The target is a bacteriocin from Erysipelotrichaceae, or possibly one domain of it.

Target sequence: MKKIFLGLLCILMMCGCTGKGKIEYASIDHVFEKMDHKDTFLLLISKESCIHCKALKEMLEDTLKKQDVVLYTVQLDESSEEATQKDKDRLRERFEDADLTPHVFYIEKGEVKDDLLGYQENHPEYFWDWVNNLPKSS

Starting minibinder: GLEELVRRFQEAEGNPEARRRAARDVIRYLLRRDEREAREGAGAPERERERARRLRRHLERLARKLREDPTERNLYRLLNVLFVQ

Structure prediction before any mutation:
Amino acid sequence: MKKIFLGLLCILMMCGCTGKGKIEYASIDHVFEKMDHKDTFLLLISKESCIHCKALKEMLEDTLKKQDVVLYTVQLDESSEEATQKDKDRLRERFEDADLTPHVFYIEKGEVKDDLLGYQENHPEYFWDWVNNLPKSS
Amino acid sequence: GLEELVRRFQEAEGNPEARRRAARDVIRYLLRRDEREAREGAGAPERERERARRLRRHLERLARKLREDPTERNLYRLLNVLFVQ
């Protein structure tokens, strides 16, 4: 495991290499706060009713612990059509087409730098190719 | 079908002109498919038709990226658009 903690700037002096990949559920407010603080992170926007979102989550449950990737996740409020639309409208203030799911955004120092729309269950390698080849800060 | 077009793209590695032709064929297939789906959905509520227009614009943006730079990364990004809800 050659790269695990380069992305985890707060914890550098660990004995050995460990994967700390996980899904971290967050509110829209929390995501906006991270952007305002110039954080660098990955954000998934998902819905419980979305079959492609479900397939992505299941794949991640199998694979994330072997990865050095934290995926922050906002799940749209589906308690009513109005609640869902309110969440979509809020997210679209900072994220283009955020109401189309699953949608992953790469945020670097508080700014959206790239995104991946959609997930194909039969080709999880398309997701990992995108993640593993994200542009680095220059 | 689409699987065959994708295979031809992948097999064209190292042959820039063949790779560009394969990319155009994938793009044509996807845009034609999206057009057919838009016609079939013309009677849907406005909110759903607006969503379909945004998805089409996203598809067109990724298609332009693939035309300009026909890599597997850009192909895969485009193909994922078919799996959106």
């Amino acid at each position: 495991m050659k790269k695990i903690f380069l992305g985890l700037l707060c914890i550098l002096m660990m004995c050995g290499c460990t994967g700390k990949g996980k899904i971290e559920y967050a509110s829209i407010d929390h995501v906006f706060e991270k952007m305002d603080h110039k954080d660098t992170f990955l954000l998934l926007i998902s819905k419980e009713s979305c079959i492609h979102c479900k397939a992505l989550k299941e794949m991640l449950e199998d694979t994330l612990k072997k990865q050095d990737v934290v995926l922050y996740t906002v799940q749209l409020d589906e308690s009513s059509e109005e609640a869902t639309q309110k969440d979509k409208d809020r997210l679209r203030e900072r994220f283009e087409d955020a109401d189309l799911t699953p949608h992953v955004f790469y945020i670097e120092k508080g700014e959206v730098k790239d995104d991946l729309l959609g997930y194909q269950e039969n080709h999880p390698e398309y997701f990992w190719d995108w993640v593993n080849n994200l542009p680095k800060s220059s | 079908g689409l699987e065959e077009l994708v295979r031809r793209f992948q097999e064209a590695e190292g042959n820039p002109e063949a790779r560009r032709r394969a990319a155009r064929d994938v793009i044509r297939y996807l845009l034609r498919r999206d057009e057919r789906e838009a016609r079939e959905g013309a009677g849907a509520p406005e909110r759903e038709r607006e969503r379909a227009r945004r998805l089409r614009r996203h598809l067109e943006r990724l298609a332009r990226k693939l035309r300009e730079d026909p890599t597997e990364r850009n192909l895969y990004r485009l193909l994922n658009v078919l799996f959106v809800q």

All structures and binding effects described here are computed, not measured.

## Variant 1: Asn80His + Val84Leu

On the binder's fourth helix, Asn80 hydrogen-bonds to the backbone of target Gly118, while Val84, in the tail beyond, rests against target Leu100 and Leu117. In this variant, predicted recognition is far poorer than in the baseline, the starting design. His80 touches more residues but loses the hydrogen bond, and Leu84 keeps only Leu117. A ring may be too bulky this close to the target's backbone, though neither change is isolated.

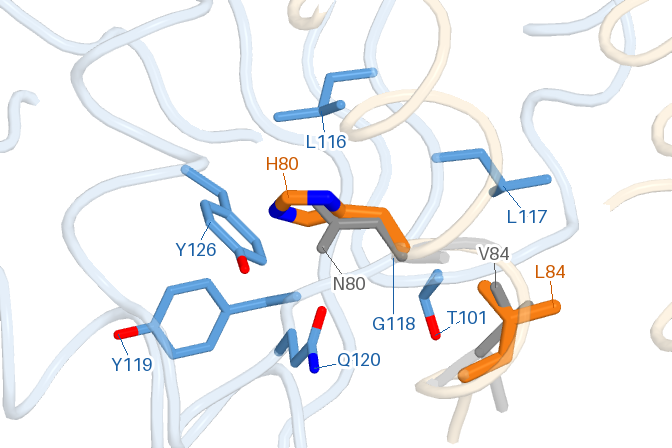
Asn80His + Val84Leu near target Leu117 and Gly118, with old side chains gray, new ones orange and target residues blue. The close-ups each come from a single predicted structure, whose polar contacts are dashed; a bond that most other predictions lack is treated as absent in the text.

## Variant 2: His58Phe + Gln85Asp

His58, on the binder's third helix, contacts target Leu117. The terminal Gln85 hydrogen-bonds to the backbones of target Ser49, Ile51 and Thr101. The changes have essentially no effect on predicted binding. Phe58 adds target His103 and Asp115, while Asp85 bonds to Ile51 and His52 and keeps the backbone link to Thr101. That link needs no particular side chain, which may explain the tolerance.

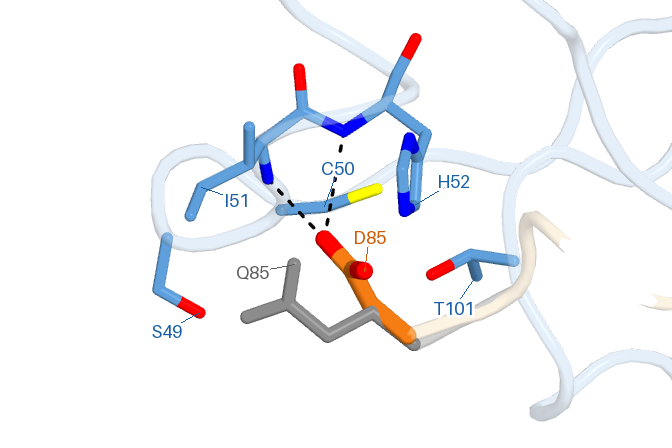
Gln85Asp beside target Ile51, His52 and Thr101.

## Variant 3: Arg77Lys + Asn80Arg

Binder Arg77, on the fourth helix, forms a salt bridge with target Asp114 and lies against Leu116 and Trp130; Asn80 meets target Gly118. The modelled interface binds much worse. Lys77 keeps the bridge but leaves Trp130, and Arg80 still bonds to Gly118. Both large replacements at position 80 accompany steep losses, suggesting limited room.

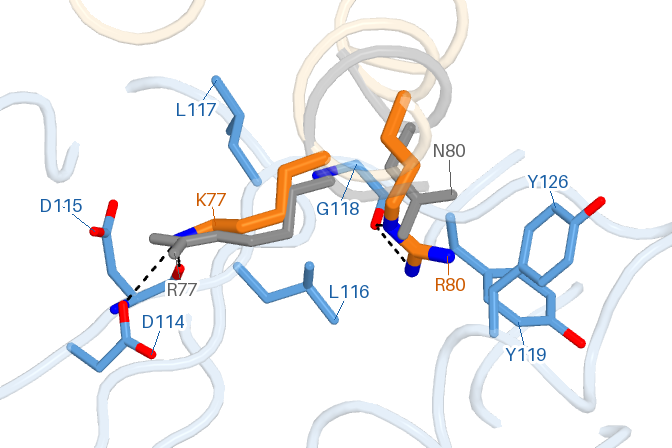
Arg77Lys + Asn80Arg facing target Asp114, Leu116 and Gly118.

## Variant 4: Tyr76Arg + Gln85Tyr

Tyr76, on the binder's fourth helix, leans on target Tyr126 and Asp129, and Gln85 bonds to the target's backbone. Predicted recognition roughly equals the baseline's. Arg76 gains a salt bridge with Asp129, perhaps offset by binder Arg73 losing its backbone bonds there. Tyr85 retains the Thr101 link.

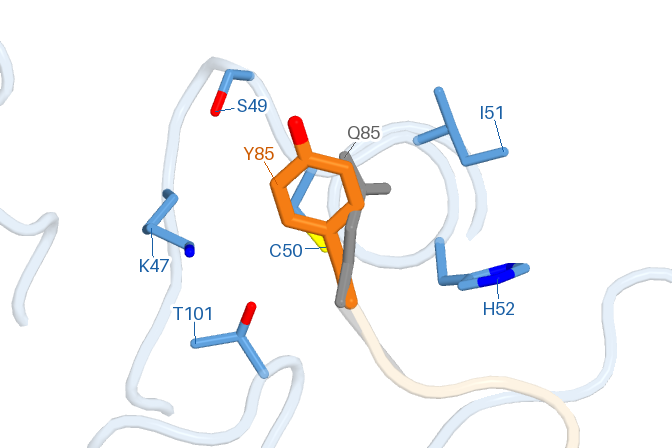
Gln85Tyr near target Lys47, Ser49, Cys50 and Thr101.

## Variant 5: Asn80Ser + Val84Thr

These changes replace the binder's hydrogen bond donor to target Gly118 and its valine against target Leu100 and Leu117. Computed binding hardly moves. Ser80 touches Gly118 without the bond, Thr84 keeps Leu117, and binder Val81 gains a backbone bond to Leu117. Small size at position 80 therefore seems more important than its hydrogen bond.

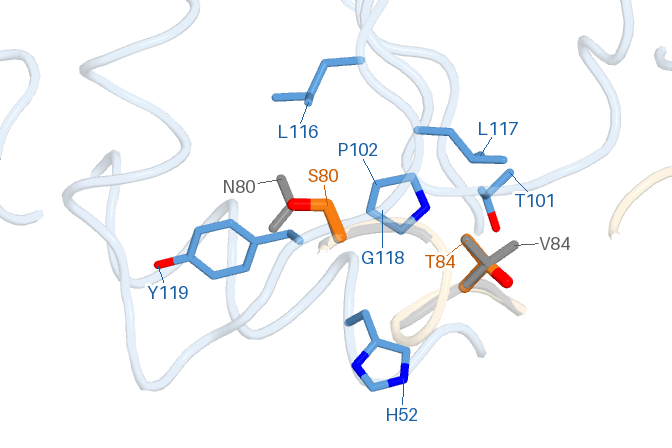
Asn80Ser + Val84Thr beside target Leu117 and Gly118.

## Variant 6: Val84Trp + Gln85Ile

Binder Val84 and Gln85 hold the tail against the target's Leu100, Leu117 and Thr101. This interface is predicted to bind far worse. Trp84 only grazes target His52, Ile85 only grazes Gln120, and the Thr101 link disappears. Tryptophan probably cannot fit where valine sat and displaces the tail, although isoleucine may contribute.

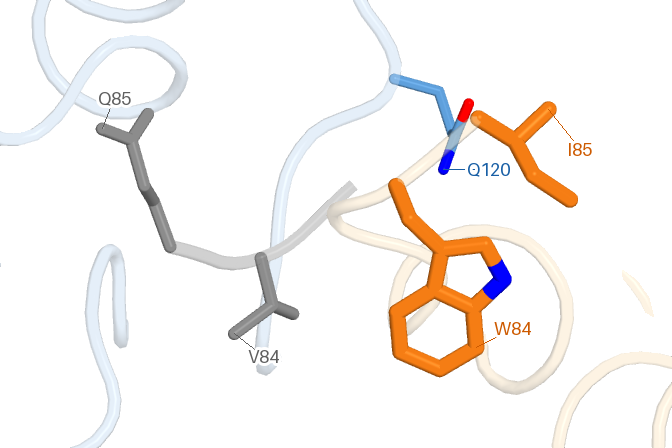
Val84Trp + Gln85Ile with target Gln120, the old binder overlaid on the new pose.

## Variant 7: Arg51Gln + Gln85Asn

Arg51, on the binder's third helix, touches target Leu100, and Gln85 bonds to target Ser49, Ile51 and Thr101. The variant's predicted recognition matches the baseline's. Gln51 still reaches Leu100, so the charge seems dispensable. The shorter Asn85 bonds to the Ile51 and His52 backbones and stays linked to Thr101.

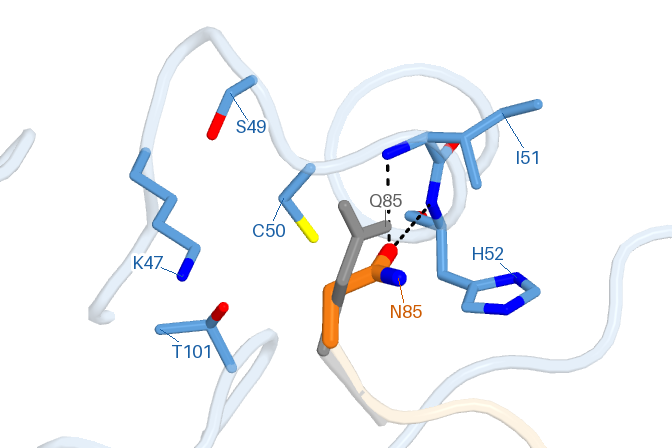
Gln85Asn beside target Ile51, His52 and Thr101.

## Variant 8: Leu55Thr + His58Ile

Along the binder's third helix, Leu55 contacts target Leu100 and His58 contacts target Leu117. The pair leaves modelled binding about the same. Thr55 makes no lasting contact, while Ile58 touches Leu117 and Asp97. Leu55 appears peripheral, unless the isoleucine compensates for its loss.

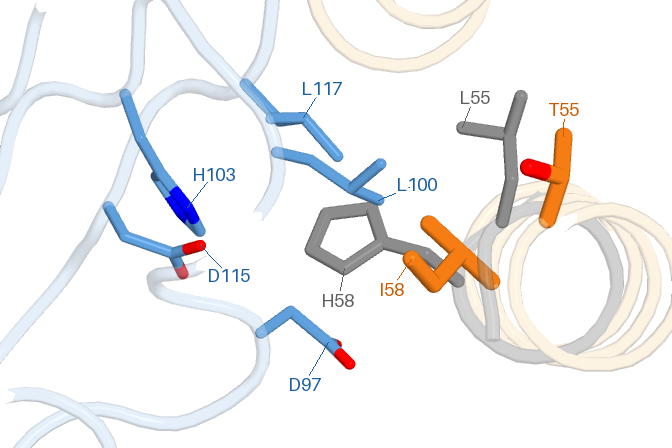
Leu55Thr + His58Ile facing target Asp97, Leu100 and Leu117.

## Variant 9: Glu3His + Val84His

Glu3, on the binder's first helix, has no persistent target contact, whereas Val84 meets target Leu100 and Leu117. The interface is expected to bind no differently. His3 stays clear of the target and His84 keeps Leu117. Since histidine fits, Asn80His becomes the likelier cause of variant 1's loss.

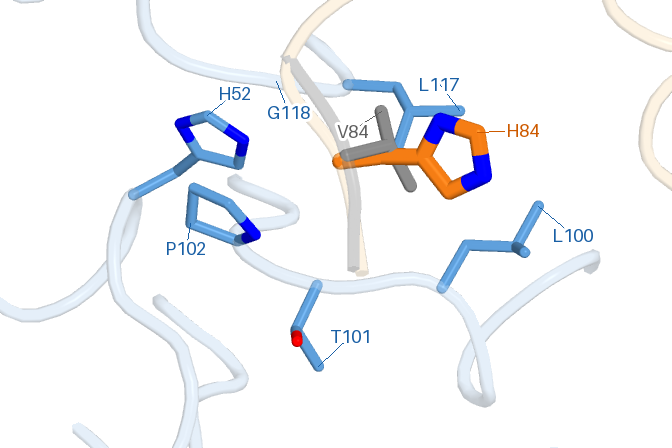
Val84His near target Leu100 and Leu117.

## Variant 10: His58Ile + Phe83Ile

Binder His58 touches target Leu117. Phe83, in the tail, lies against target His52, Tyr119 and Gln120 and pairs its backbone with Tyr119. Predicted recognition falls far below the baseline's. Ile58 keeps Leu117, and Ile83 keeps its neighbors but loses the backbone bond. Ile58 was tolerated in variant 8, so position 83 is the likely cause: a flat ring may seat the backbone better than a branched side chain.

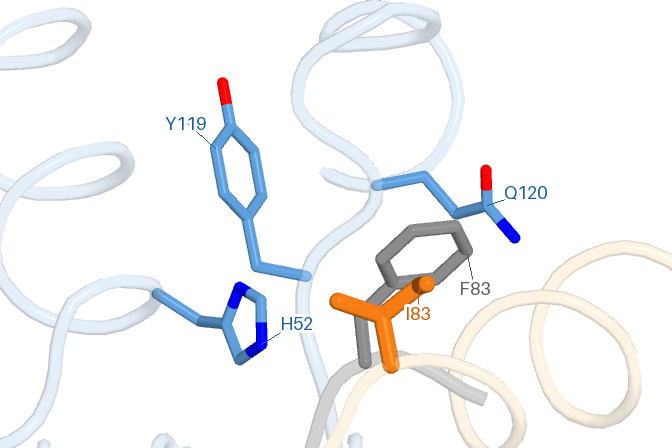
Phe83Ile against target His52, Tyr119 and Gln120.

## Variant 11: Arg51Lys + Gln85Glu

Binder Arg51 rests on target Leu100, and Gln85 on target Cys50 beside its backbone bonds. The changes make no appreciable difference to predicted binding. Lys51 keeps Leu100 while approaching the like charge of target Lys47. Glu85 preserves the Thr101 bonds, again suggesting that the backbone matters most there.

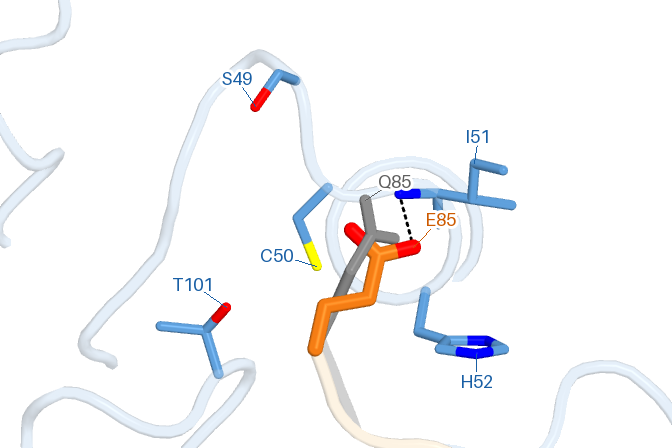
Gln85Glu beside target Cys50, His52 and Thr101.

## Variant 12: Tyr76Trp + Phe83Val

Binder Tyr76 contacts target Tyr126 and Asp129, and Phe83 pairs with target Tyr119. The modelled interface binds worse. Trp76 keeps only Tyr126, and binder Arg73 trades its Asp114 salt bridge for one with Asp129. Val83, like isoleucine, loses the Tyr119 backbone bond, supporting the need for a ring, though Trp76 may share responsibility.

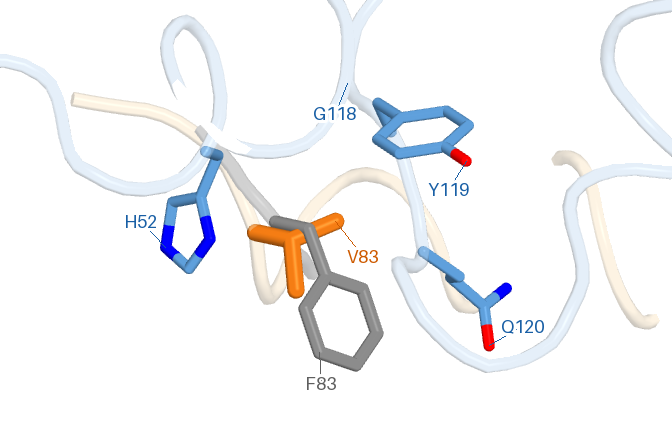
Phe83Val near target His52, Gly118, Tyr119 and Gln120.

## Variant 13: His58Gln + Tyr76Phe

Binder His58 touches target Leu117, and Tyr76 touches target Tyr126 and Asp129. Predicted recognition improves, and this variant becomes the baseline. Gln58 keeps Leu117 and adds a hydrogen bond to target Asp97, while Phe76 stays on Tyr126. An amide is a good partner for a carboxylate and plausibly helps, but the two changes cannot be separated.

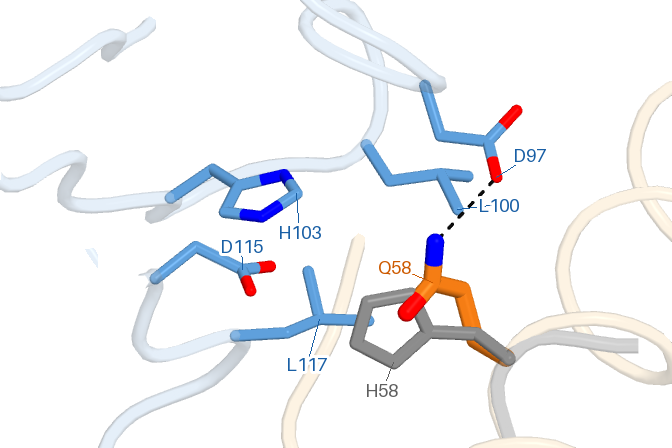
His58Gln near target Asp97 and Leu117.

## Variant 14: Gly41Val + Arg77Lys

Gly41, on the binder's second helix, has no stable target contact. In the new baseline, Arg77 bridges to target Asp114 and bonds to the Asp115 backbone. The pair improves predicted binding, and both changes are carried forward. Lys77 keeps those interactions and adds packing against target Leu116 and Trp130, which may help; any effect of Val41 would be indirect. Lysine's presence here also points to Asn80Arg as the main problem in variant 3.

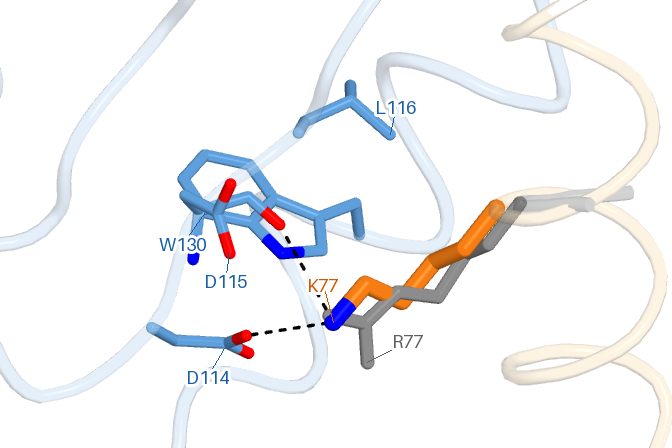
Arg77Lys facing target Asp114, Asp115, Leu116 and Trp130.

## Variant 15: Arg54Gln + Leu79Met

Arg54, on the binder's third helix, forms salt bridges with target Asp97 and Asp99, and Leu79, on the fourth, touches target Tyr126. The computed interface binds about as well as the baseline. Gln54 hydrogen-bonds to both aspartates, while Met79 only brushes target Gln120. New salt bridges from binder Arg57 to target Glu96 and Asp97 may make up for the lost charge.

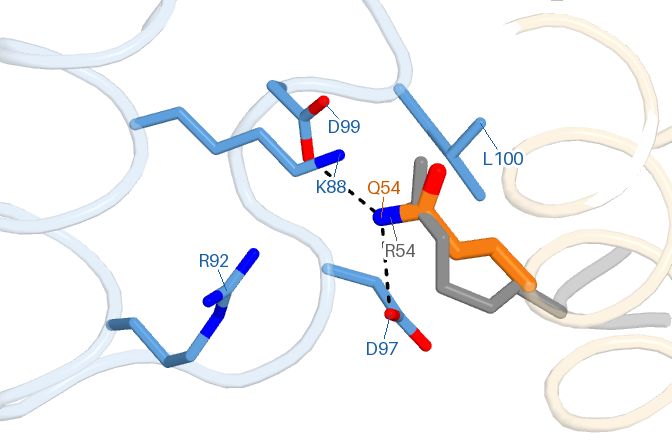
Arg54Gln near target Asp97, Asp99 and Leu100.

## Variant 16: Phe76Asn + Phe83Tyr

Binder Phe76 lies on target Tyr126 and Asp129, and Phe83 against target His52, Tyr119 and Gln120. Predicted recognition stays level with the baseline's. Asn76 still touches Tyr126, so a ring seems optional there. Tyr83 keeps every contact, including the Tyr119 backbone bond, consistent with an aromatic preference.

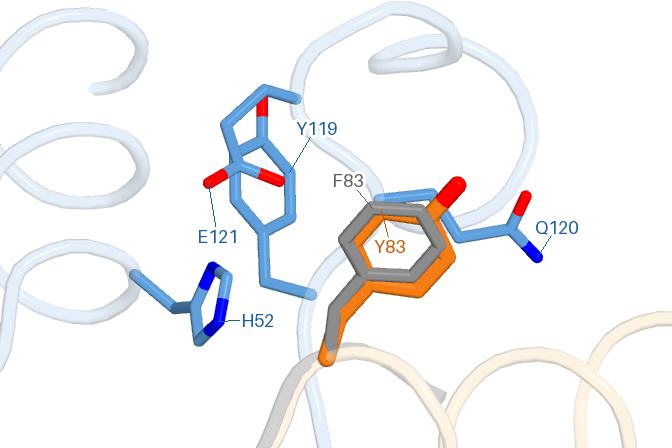
Phe83Tyr against target His52, Tyr119 and Gln120.

## Variant 17: Gln58Asn + Gln85Val

Binder Gln58 bonds to target Asp97, and Gln85 to target Ser49, Ile51 and Thr101. The changes have little effect on predicted binding. Asn58 preserves the Asp97 bond, and Val85 keeps the Thr101 backbone bonds without a polar side chain. This tolerance of branching makes Trp84 the stronger suspect in variant 6.

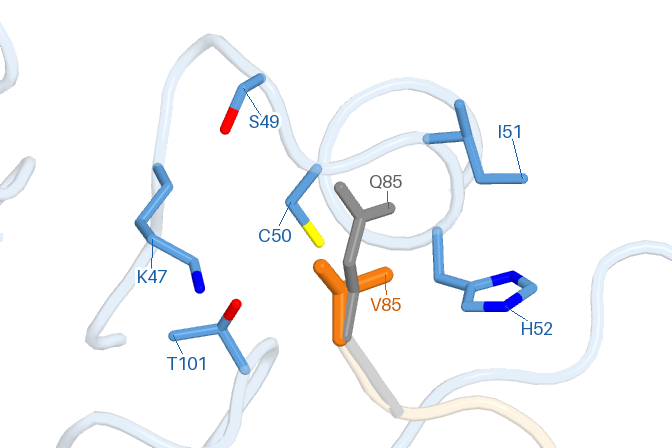
Gln85Val beside target Cys50 and Thr101.

## What the target wants

The best design by prediction is variant 14, carrying Gly41Val + His58Gln + Tyr76Phe + Arg77Lys.

Final sequence: GLEELVRRFQEAEGNPEARRRAARDVIRYLLRRDEREAREVAGAPERERERARRLRRQLERLARKLREDPTERNLFKLLNVLFVQ

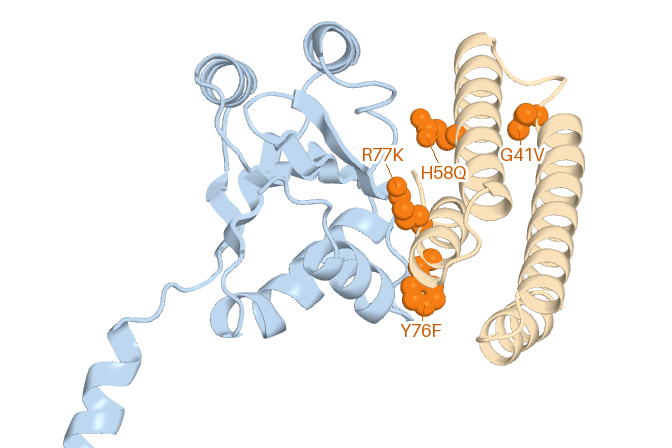
The final complex, with the target pale blue, the binder pale orange and side chains that differ from the start as orange spheres.

The predictions favor a binder whose fourth helix and tail follow the target from Asp114 to Gln120. Binder position 83 does best with phenylalanine or tyrosine, which preserve the backbone bond to target Tyr119. Position 80 suits a small polar residue, asparagine or serine, against target Gly118. Position 84 accepts valine, threonine or histidine on target Leu117, and position 85 accepts varied side chains while its backbone stays paired with target Thr101.

Around this core, the best model has positive residues at binder positions 73 and 77 facing target Asp114 and Trp130, and phenylalanine at 76 on target Tyr126. Hydrogen bond donors at 54 and 58 meet the target's acidic loop at Asp97 and Asp99. Binder positions 51, 55 and 79 appear forgiving.

Judging from paired changes, the predictions disfavor histidine or arginine at 80, isoleucine or valine at 83, and tryptophan at 84.